The starting design was a 64-residue minibinder whose two helices lay against the β-strands of a C1q domain-containing protein from Amniota. All structures and effects on binding described here were computed, and none was measured.

Target sequence: VAFYAGLKNPHEGYEVLKFDDVVPNLGNNYDATSKFTCNIPGTYFFTYHVLMRGGDGTSMWADLCKNGQVRASAIAQDADQNYDYASNSVILHLDAGDEVFIKLDGGKAHGGNSNKYSTFSGFIIYSD

Starting design: QRARERFMRALKRFIRKELRSARGRLRFLKRRYAEAPPEERAHLRRKIADYRNAIASLEAFLAQ

Predicted structure:
């Protein structure tokens, strides 16, 4: 089980990030519109990188959620005029039916078409 | 199984790099919390806890 997907379109506010530029989706567990749904219970690695659409001195927060609960958070800030990413990595145990997704918690995420500026990836390390 | 062993070594090396980055962000957030007006502190406290949880998950994996 493994997936790697990019963010095509910009997002802002408080919404699930739709990483719909899907590259591999081994096991077919990632819904290209919103989320990873676990079929094989096990220990999983997730990592994500969200490019801020900034230029106005604001912040962007991107949360990794398991079943709606925030399990990792990331901040990007437009304070120094450099490119900044909200990114983090987490290891989670998942049971069948658990859902993992990235949610914007304020700010603006840049769309990248097929350029993979923002990405969401995961894979199984151990099955139960 | 040689391939799996190489993969696991590469993953652990990557996770150690991720830990350095996350620990740096956590220090940044703690400074921001210390300087924040009261109305921002509850939000920052929750985000700091989320960073600590992600860090703890990576540390637990490396300790196995």
């Amino acid at each position: 089980v493994a997936f790697y997907a990019g963010l095509k379109n910009p997002h802002e506010g408080y919404e699930v990030l739709k990483f719909d530029d899907v590259v591999p989706n081994l096991g077919n567990n990632y819904d290209a519109t919103s989320k990873f749904t676990c079929n094989i219970p096990g220990t999983y690695f997730f990592t994500y990188h969200v490019l801020m659409r900034g230029g106005d001195g604001t912040s962007m927060w991107a949360d990794l959620c398991k079943n709606g609960q925030v399990r990792a958070s990331a901040i990007a800030q437009d304070a120094d005029q450099n490119y900044d990413y909200a990114s983090n990595s987490v290891i989670l145990h998942l049971d069948a039916g658990d859902e993992v997704f990235i949610k914007l918690d304020g700010g603006k995420a840049h769309g990248g078409n097929s350029n993979k500026y923002s990405t969401f990836s995961g894979f199984i390390i151990y099955s139960d | 199984q040689r391939a799996r062993e190489r993969f696991m070594r590469a993953l652990k090396r990557f996770i150690r790099k991720e830990l350095r980055s996350a620990r740096g962000r956590l220090r940044f957030l703690k400074r921001r919390y210390a300087e924040a007006p009261p109305e921002e502190r509850a939000h920052l406290r929750r985000k700091i806890a989320d960073y600590r949880n992600a860090i703890a998950s990576l540390e637990a994996f490396l300790a196995q």

On helix 1 of the binder, Phe7, Met8, Leu11, Phe14 and Ile15 covered a hydrophobic patch formed by target Phe45, Phe123 and Ile125. Helix 2 ran along target residues 70–75 and 89–91, and binder Lys47 formed salt bridges with target Asp63 and Asp105. Both helices touched target Trp61. Each variant was compared with the best design up to that point, termed the reference.

The mutation Y51F, in helix 2, was predicted to improve binding. Binder Tyr51 had rested on target Ser73 and Ala74 and hydrogen-bonded to the backbone of Ile75. Phe51 lay against target Asn88 instead, and its main chain bonded to Ser73. Burying a hydroxyl carries a desolvation cost, which the original hydrogen bond may not have repaid. This variant became the reference.

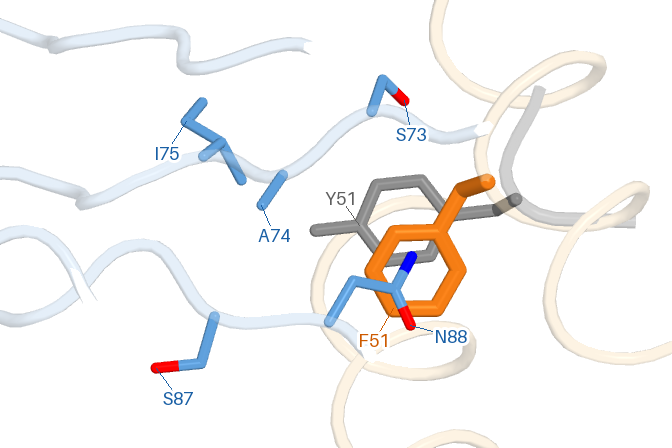
Y51F beside target Ser73, Ala74, Ile75 and Asn88, with the old side chain in gray, the new one in orange and target residues in blue. In every panel, a dashed line is a polar contact in that particular model; a bond that most other predictions lack is treated as absent in the text.

With D50E and N53Q together, predicted affinity increased again. Each lengthened a side chain of helix 2 by one methylene. Binder Asn53 had only grazed target Arg71, whereas Gln53 lay along it and reached the backbone of Val70 with a hydrogen bond. Glu50 stayed on target Val70 but came near the like charge of Asp63. The longer reach of glutamine was a plausible source of the gain, although neither mutation was tested alone. Both were carried forward.

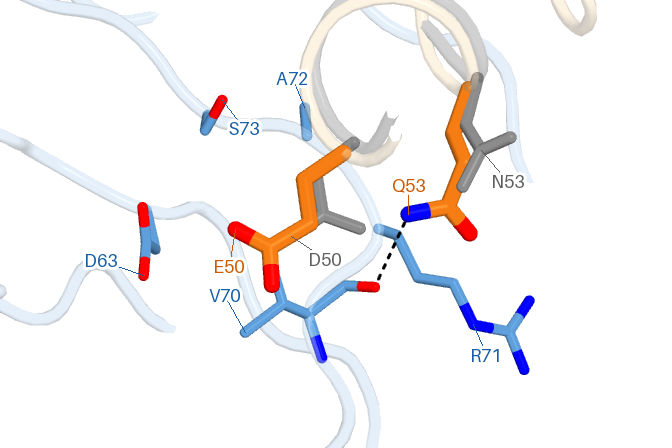
D50E and N53Q with target Asp63, Val70 and Arg71.

Combining E18R with S57G was predicted to be severely damaging, and no reliable complex was obtained. In the reference, binder Glu18 hydrogen-bonded to target Ser89, while binder Ser57 sat against target Ile91 and bonded to its backbone. The variant reversed a charge in helix 1 and placed a helix-weakening glycine in helix 2, and either could have been responsible.

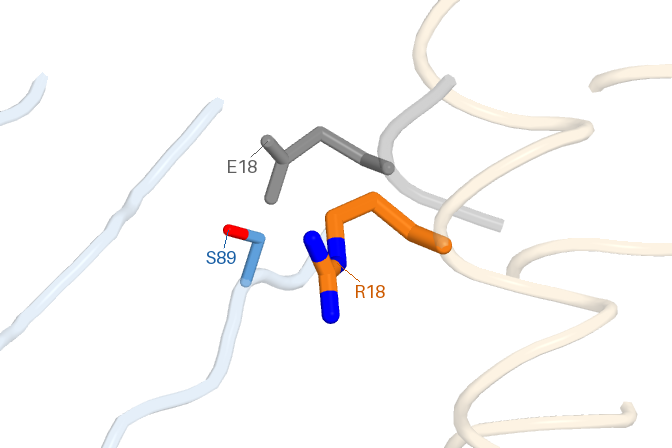
E18R beside target Ser89.

F51L gave a far poorer predicted binder. The binder's leucine scarcely reached target Ser73 and Asn88, both of which Phe51 had engaged. Since tyrosine and phenylalanine had each made close contacts here, the site appeared to need the length and flat face of an aromatic ring as well as hydrophobicity.

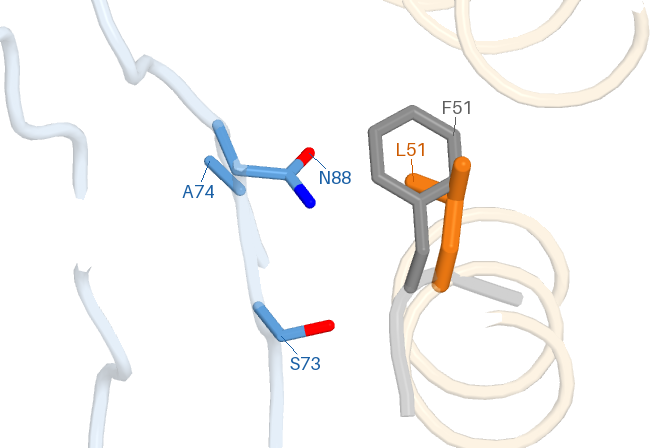
F51L with target Ser73, Ala74 and Asn88.

On its own, S57Q was expected to reduce affinity sharply, and the binder could no longer be placed with confidence. Its serine had been close enough to bond to the main chain of target Ile91. Glutamine can also donate hydrogen bonds, but was probably too long for so close an approach.

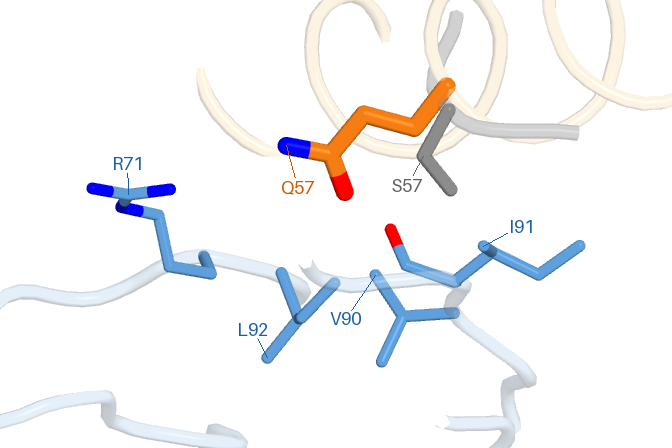
S57Q among target Arg71, Val90, Ile91 and Leu92.

Q64A, at the binder's C-terminus, was predicted to be tolerated. Gln64 had hydrogen-bonded to target Tyr126, and alanine made no lasting contact. A bond from a mobile chain end, in competition with water, was presumably worth little. With no clear gain, the reference was kept.

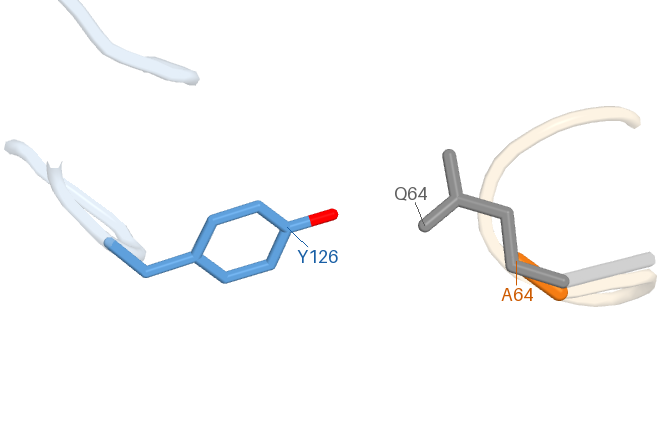
Q64A beside target Tyr126.

The pair E50I and S57D left predicted affinity essentially unchanged. Binder Ile50 removed the negative charge near target Asp63 and covered Val70 and Ala72. Binder Asp57 gave up the serine's contacts with target Ile91 but formed a salt bridge with Arg71. Gains and losses may have cancelled, and neither mutation was retained.

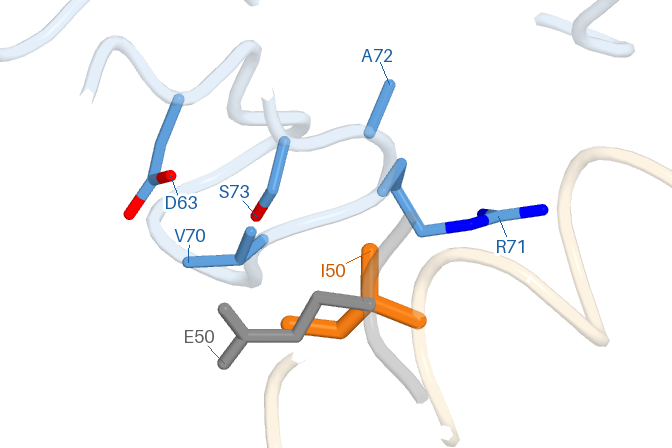
E50I with target Asp63, Val70, Ala72 and Ser73.

F7P was likewise predicted to be neutral. In the reference, binder Phe7 only brushed target Phe123, and proline made no persistent contact. Although proline disrupts helices, this one lay early in helix 1, where some fraying might have spared the interface. It was not adopted.

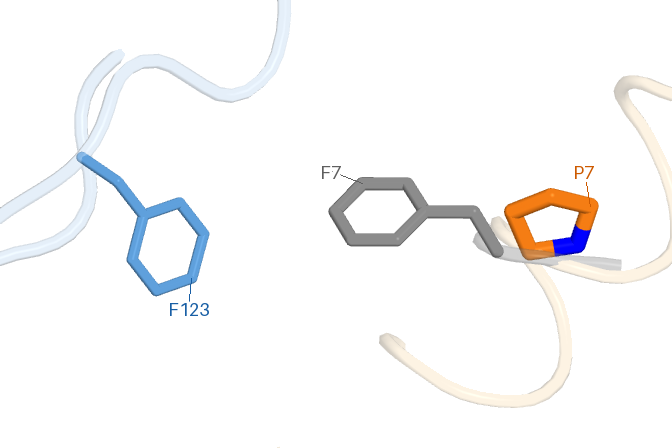
F7P near target Phe123.

Together, F61Q and Q64N were predicted to impair binding greatly, leaving no dependable model of the complex. Binder Phe61 had lain across target Ile91 and Ile125, and binder Gln64 had bonded to Tyr126. Because alanine had been tolerated at position 64, the likelier cause was the exchange of a nonpolar ring for an amide against the target's isoleucines.

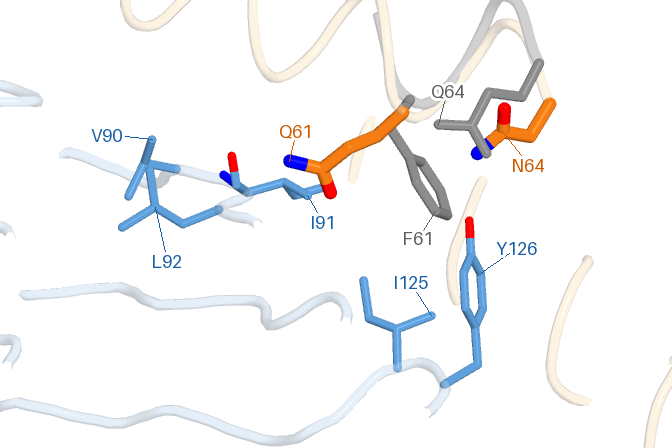
F61Q and Q64N, laid onto the earlier design's pose, with target Ile91, Ile125 and Tyr126.

Predicted affinity decreased when H43F was combined with S57T. Binder Phe43 settled against target Trp61, which the histidine had hardly touched. Thr57 preserved the hydrogen bond to the backbone of target Ile91 and added contact with Val90, but binder Ile15 lost its hold on target Phe45 and Ile91. The branched threonine might have nudged the helices out of place, though the effects of the two mutations could not be separated.

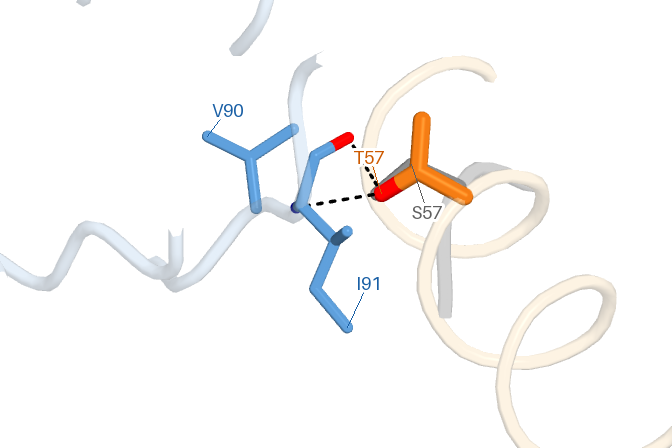
S57T with target Val90 and Ile91.

L29W, in helix 1, was predicted to be highly damaging, with no credible binding geometry. Binder Leu29 had rested on target Ile75, near Trp61. The much larger indole probably could not be accommodated between the helix and this surface.

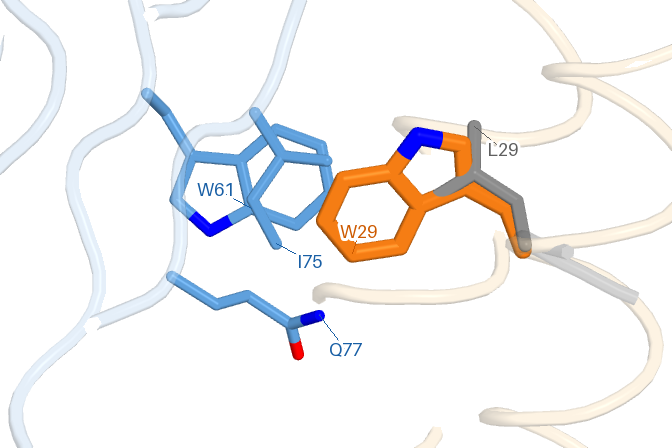
L29W, laid onto the earlier design's pose, with target Trp61, Ile75 and Gln77.

A large fall in predicted affinity also followed L58Q, for which the modelled position of the binder was again uncertain. Its Leu58 had been seated on target Val90 and Ile91. Glutamine is similar in size, which suggested that the difficulty lay in burying a polar group against these aliphatic side chains.

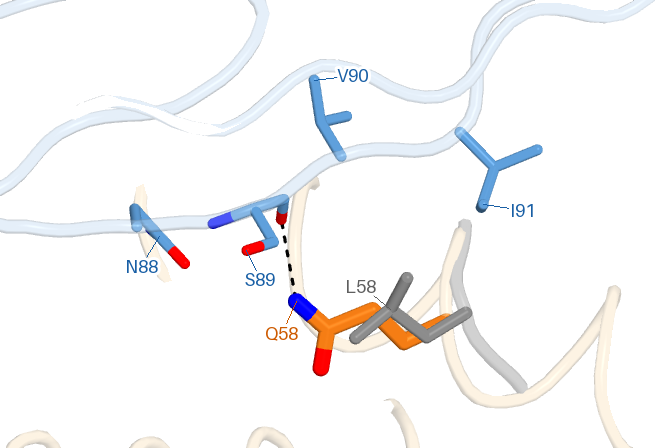
L58Q with target Asn88, Ser89, Val90 and Ile91.

H43F paired with E50N was predicted to be advantageous. Binder Phe43 again met target Trp61, offering a nonpolar ring to the indole. Asn50 removed the charge beside target Asp63, fitted against Val70, Ala72 and Ser73, and hydrogen-bonded to Ser73, although binder residues 47 and 51 lost their main-chain bonds to that serine. The contrast with the earlier H43F variant suggested that Thr57 had been unfavorable, that Asn50 was helpful, or both. This variant became the reference.

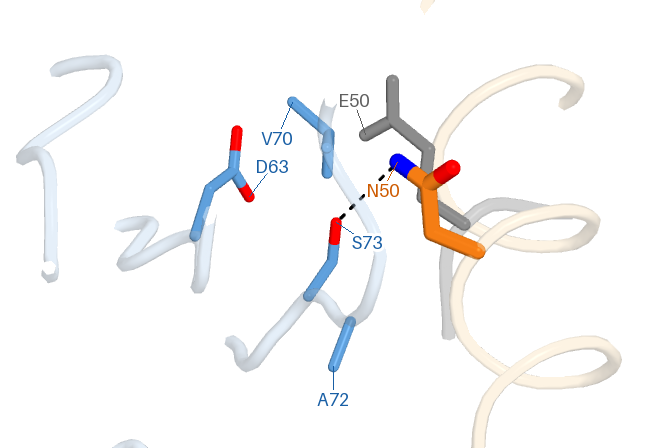
E50N with target Asp63, Val70, Ala72 and Ser73.

The double mutant Q53A and L58T was a much poorer predicted binder. Binder Gln53 had bonded to the backbone of target Val70 and Arg71, and Leu58 had covered target Ser89, Val90 and Ile91. Neither shorter replacement kept a stable contact, and binder Asn50 and Ala54 also lost some of their packing. Helix 2 thus seemed to have loosened along this stretch.

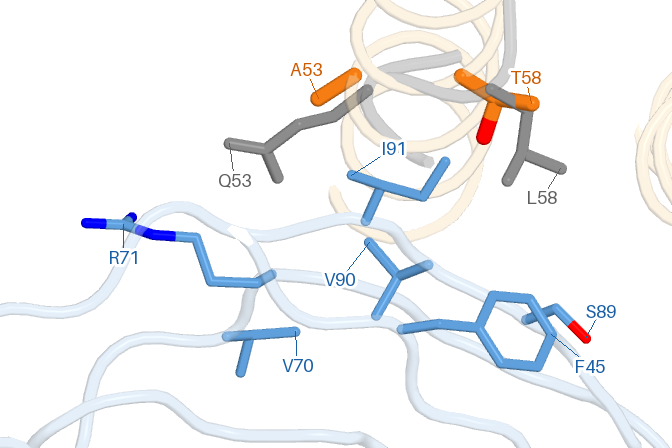
L58T and Q53A with target Val70, Arg71, Ser89, Val90 and Ile91.

Introducing M8P, L11G, I15Y and F51Y at once was expected to reduce affinity drastically, and no convincing complex emerged. Binder Met8, Leu11 and Ile15 had covered the target patch of Ile125, Phe123 and Phe45, while Phe51 lay on target Ser73 and Ala74. Proline and glycine may have destabilized helix 1 while stripping its hydrophobic face, and both tyrosines added hydroxyls at the interface. No single mutation could be held responsible.

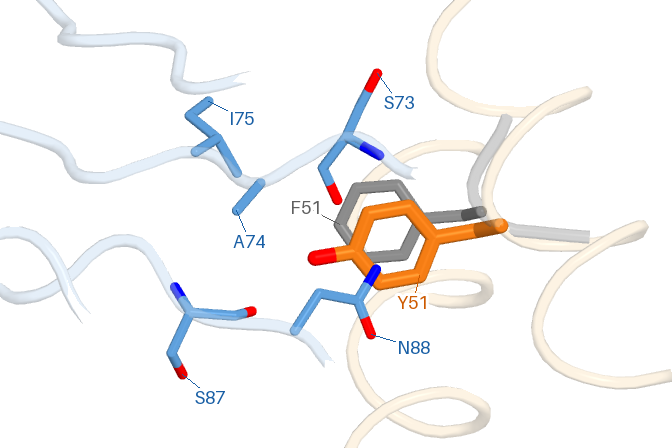
F51Y, laid onto the earlier design's pose, with target Ser73, Ala74, Ile75 and Asn88.

The combination of F7Y, L29V, R32K and L44I was expected to enhance affinity. Binder Val29 and Ile44 remained on target Trp61, as the leucines had. Lys32 kept the arginine's hydrogen bond to target Gln77, lost that to Ser59, and laid its aliphatic stem on Ile75. Tyr7 touched target Phe123 more lightly than phenylalanine had, while binder Ile15 gained contact with target Ile91, Glu18 with Phe45, and Arg25 with Asn88. Slimmer side chains at positions 29 and 32 may have let helix 1 settle more closely, but no mutation was isolated. All four entered the reference.

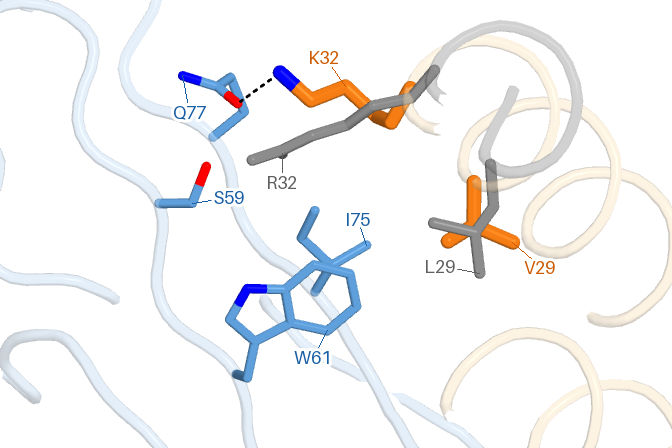
R32K and L29V with target Ser59, Trp61, Ile75 and Gln77.

S57M was predicted to impair binding severely. The binder's methionine still touched target Ile91 but could not supply the serine's hydrogen bond, and binder Gln53 lost its bond to the backbone of target Arg71. Since aspartate had been tolerated without the Ile91 bond, whereas glutamine had not been tolerated, side-chain length seemed the more consistent explanation.

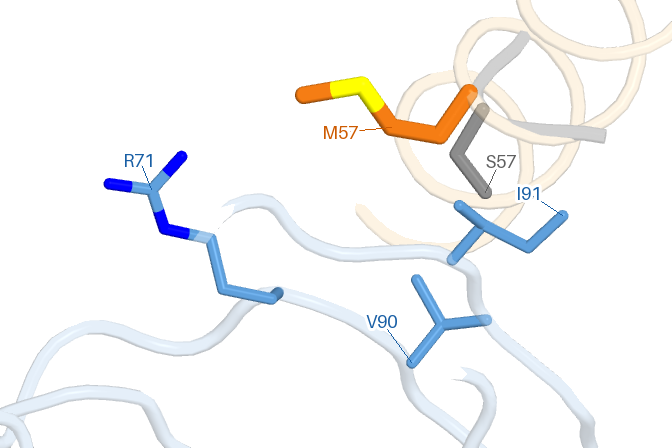
S57M with target Arg71, Val90 and Ile91.

A22S made no appreciable difference to predicted affinity and was not kept. Binder Ala22 had been just within reach of target Asn88, and serine formed a hydrogen bond to it. The new bond may simply have replaced bonds to water.

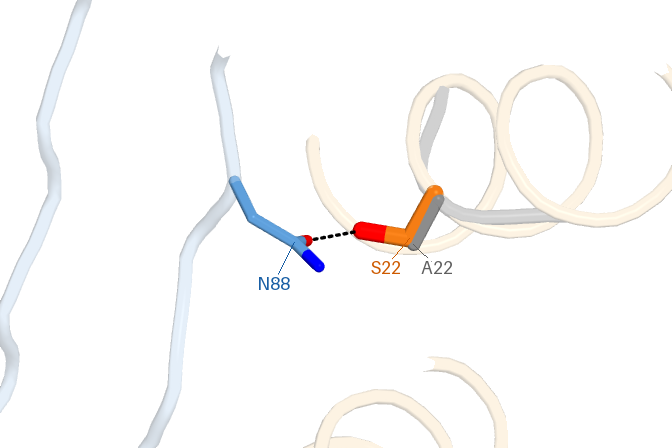
A22S beside target Asn88.

L11I together with F43M was predicted to be tolerated, without benefit. Binder Ile11 retained target Phe123 but lost Ile125, while the nearby Tyr7 gained a hydrogen bond to the backbone of that target isoleucine. Met43 took over the contact with target Trp61, suggesting that an aromatic ring was not essential there. The reference remained unchanged.

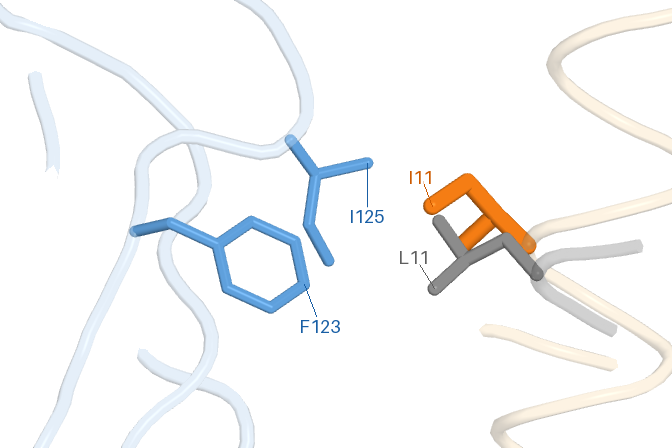
L11I with target Phe123 and Ile125.

The best design overall carried F7Y, L29V, R32K, H43F, L44I, D50N, Y51F and N53Q. It was a far better predicted binder than the starting design, and its interface was modelled with confidence.

Final design: QRARERYMRALKRFIRKELRSARGRLRFVKRKYAEAPPEERAFIRRKIANFRQAIASLEAFLAQ

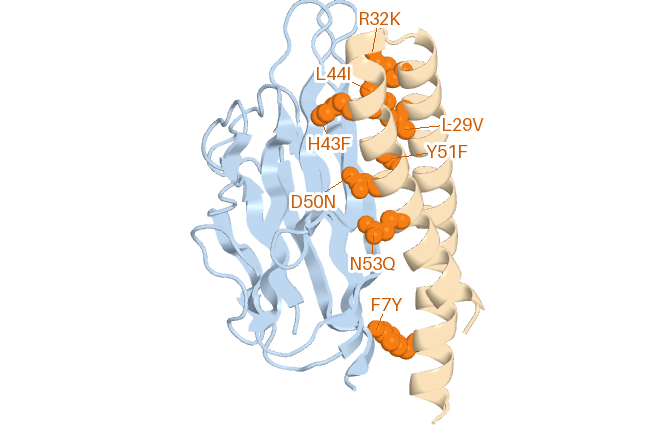
The final complex, with the target in pale blue, the binder in pale orange and side chains that differ from the start as orange spheres.

Taken together, the predictions favored a nonpolar core along helix 2 of the binder, with Phe51 over target Ser73 and Ala74, Leu58 on Val90 and Ile91, and Phe61 across Ile91 and Ile125. Beside this core they favored serine at binder position 57 and, within combined mutations, neutral amides at 50 and 53 that bonded to target residues 70–73. Target Trp61 was best served by hydrophobic side chains at binder positions 29, 43 and 44, with a compact one at 29. Binder Leu11, Phe14 and Ile15 on the target's hydrophobic patch, and Lys47 at its aspartates, persisted in the best design but were never tested singly.

The predictions argued against long side chains at binder position 57, tryptophan at 29, leucine in place of the ring at 51, polar residues at 58 and probably 61, and possibly glycine or proline in the contacting turns of either helix. Hydrogen bonds from binder positions 22 and 64 counted for little, and the modelled interface appeared to depend more on side chains of the right size and polarity at its core.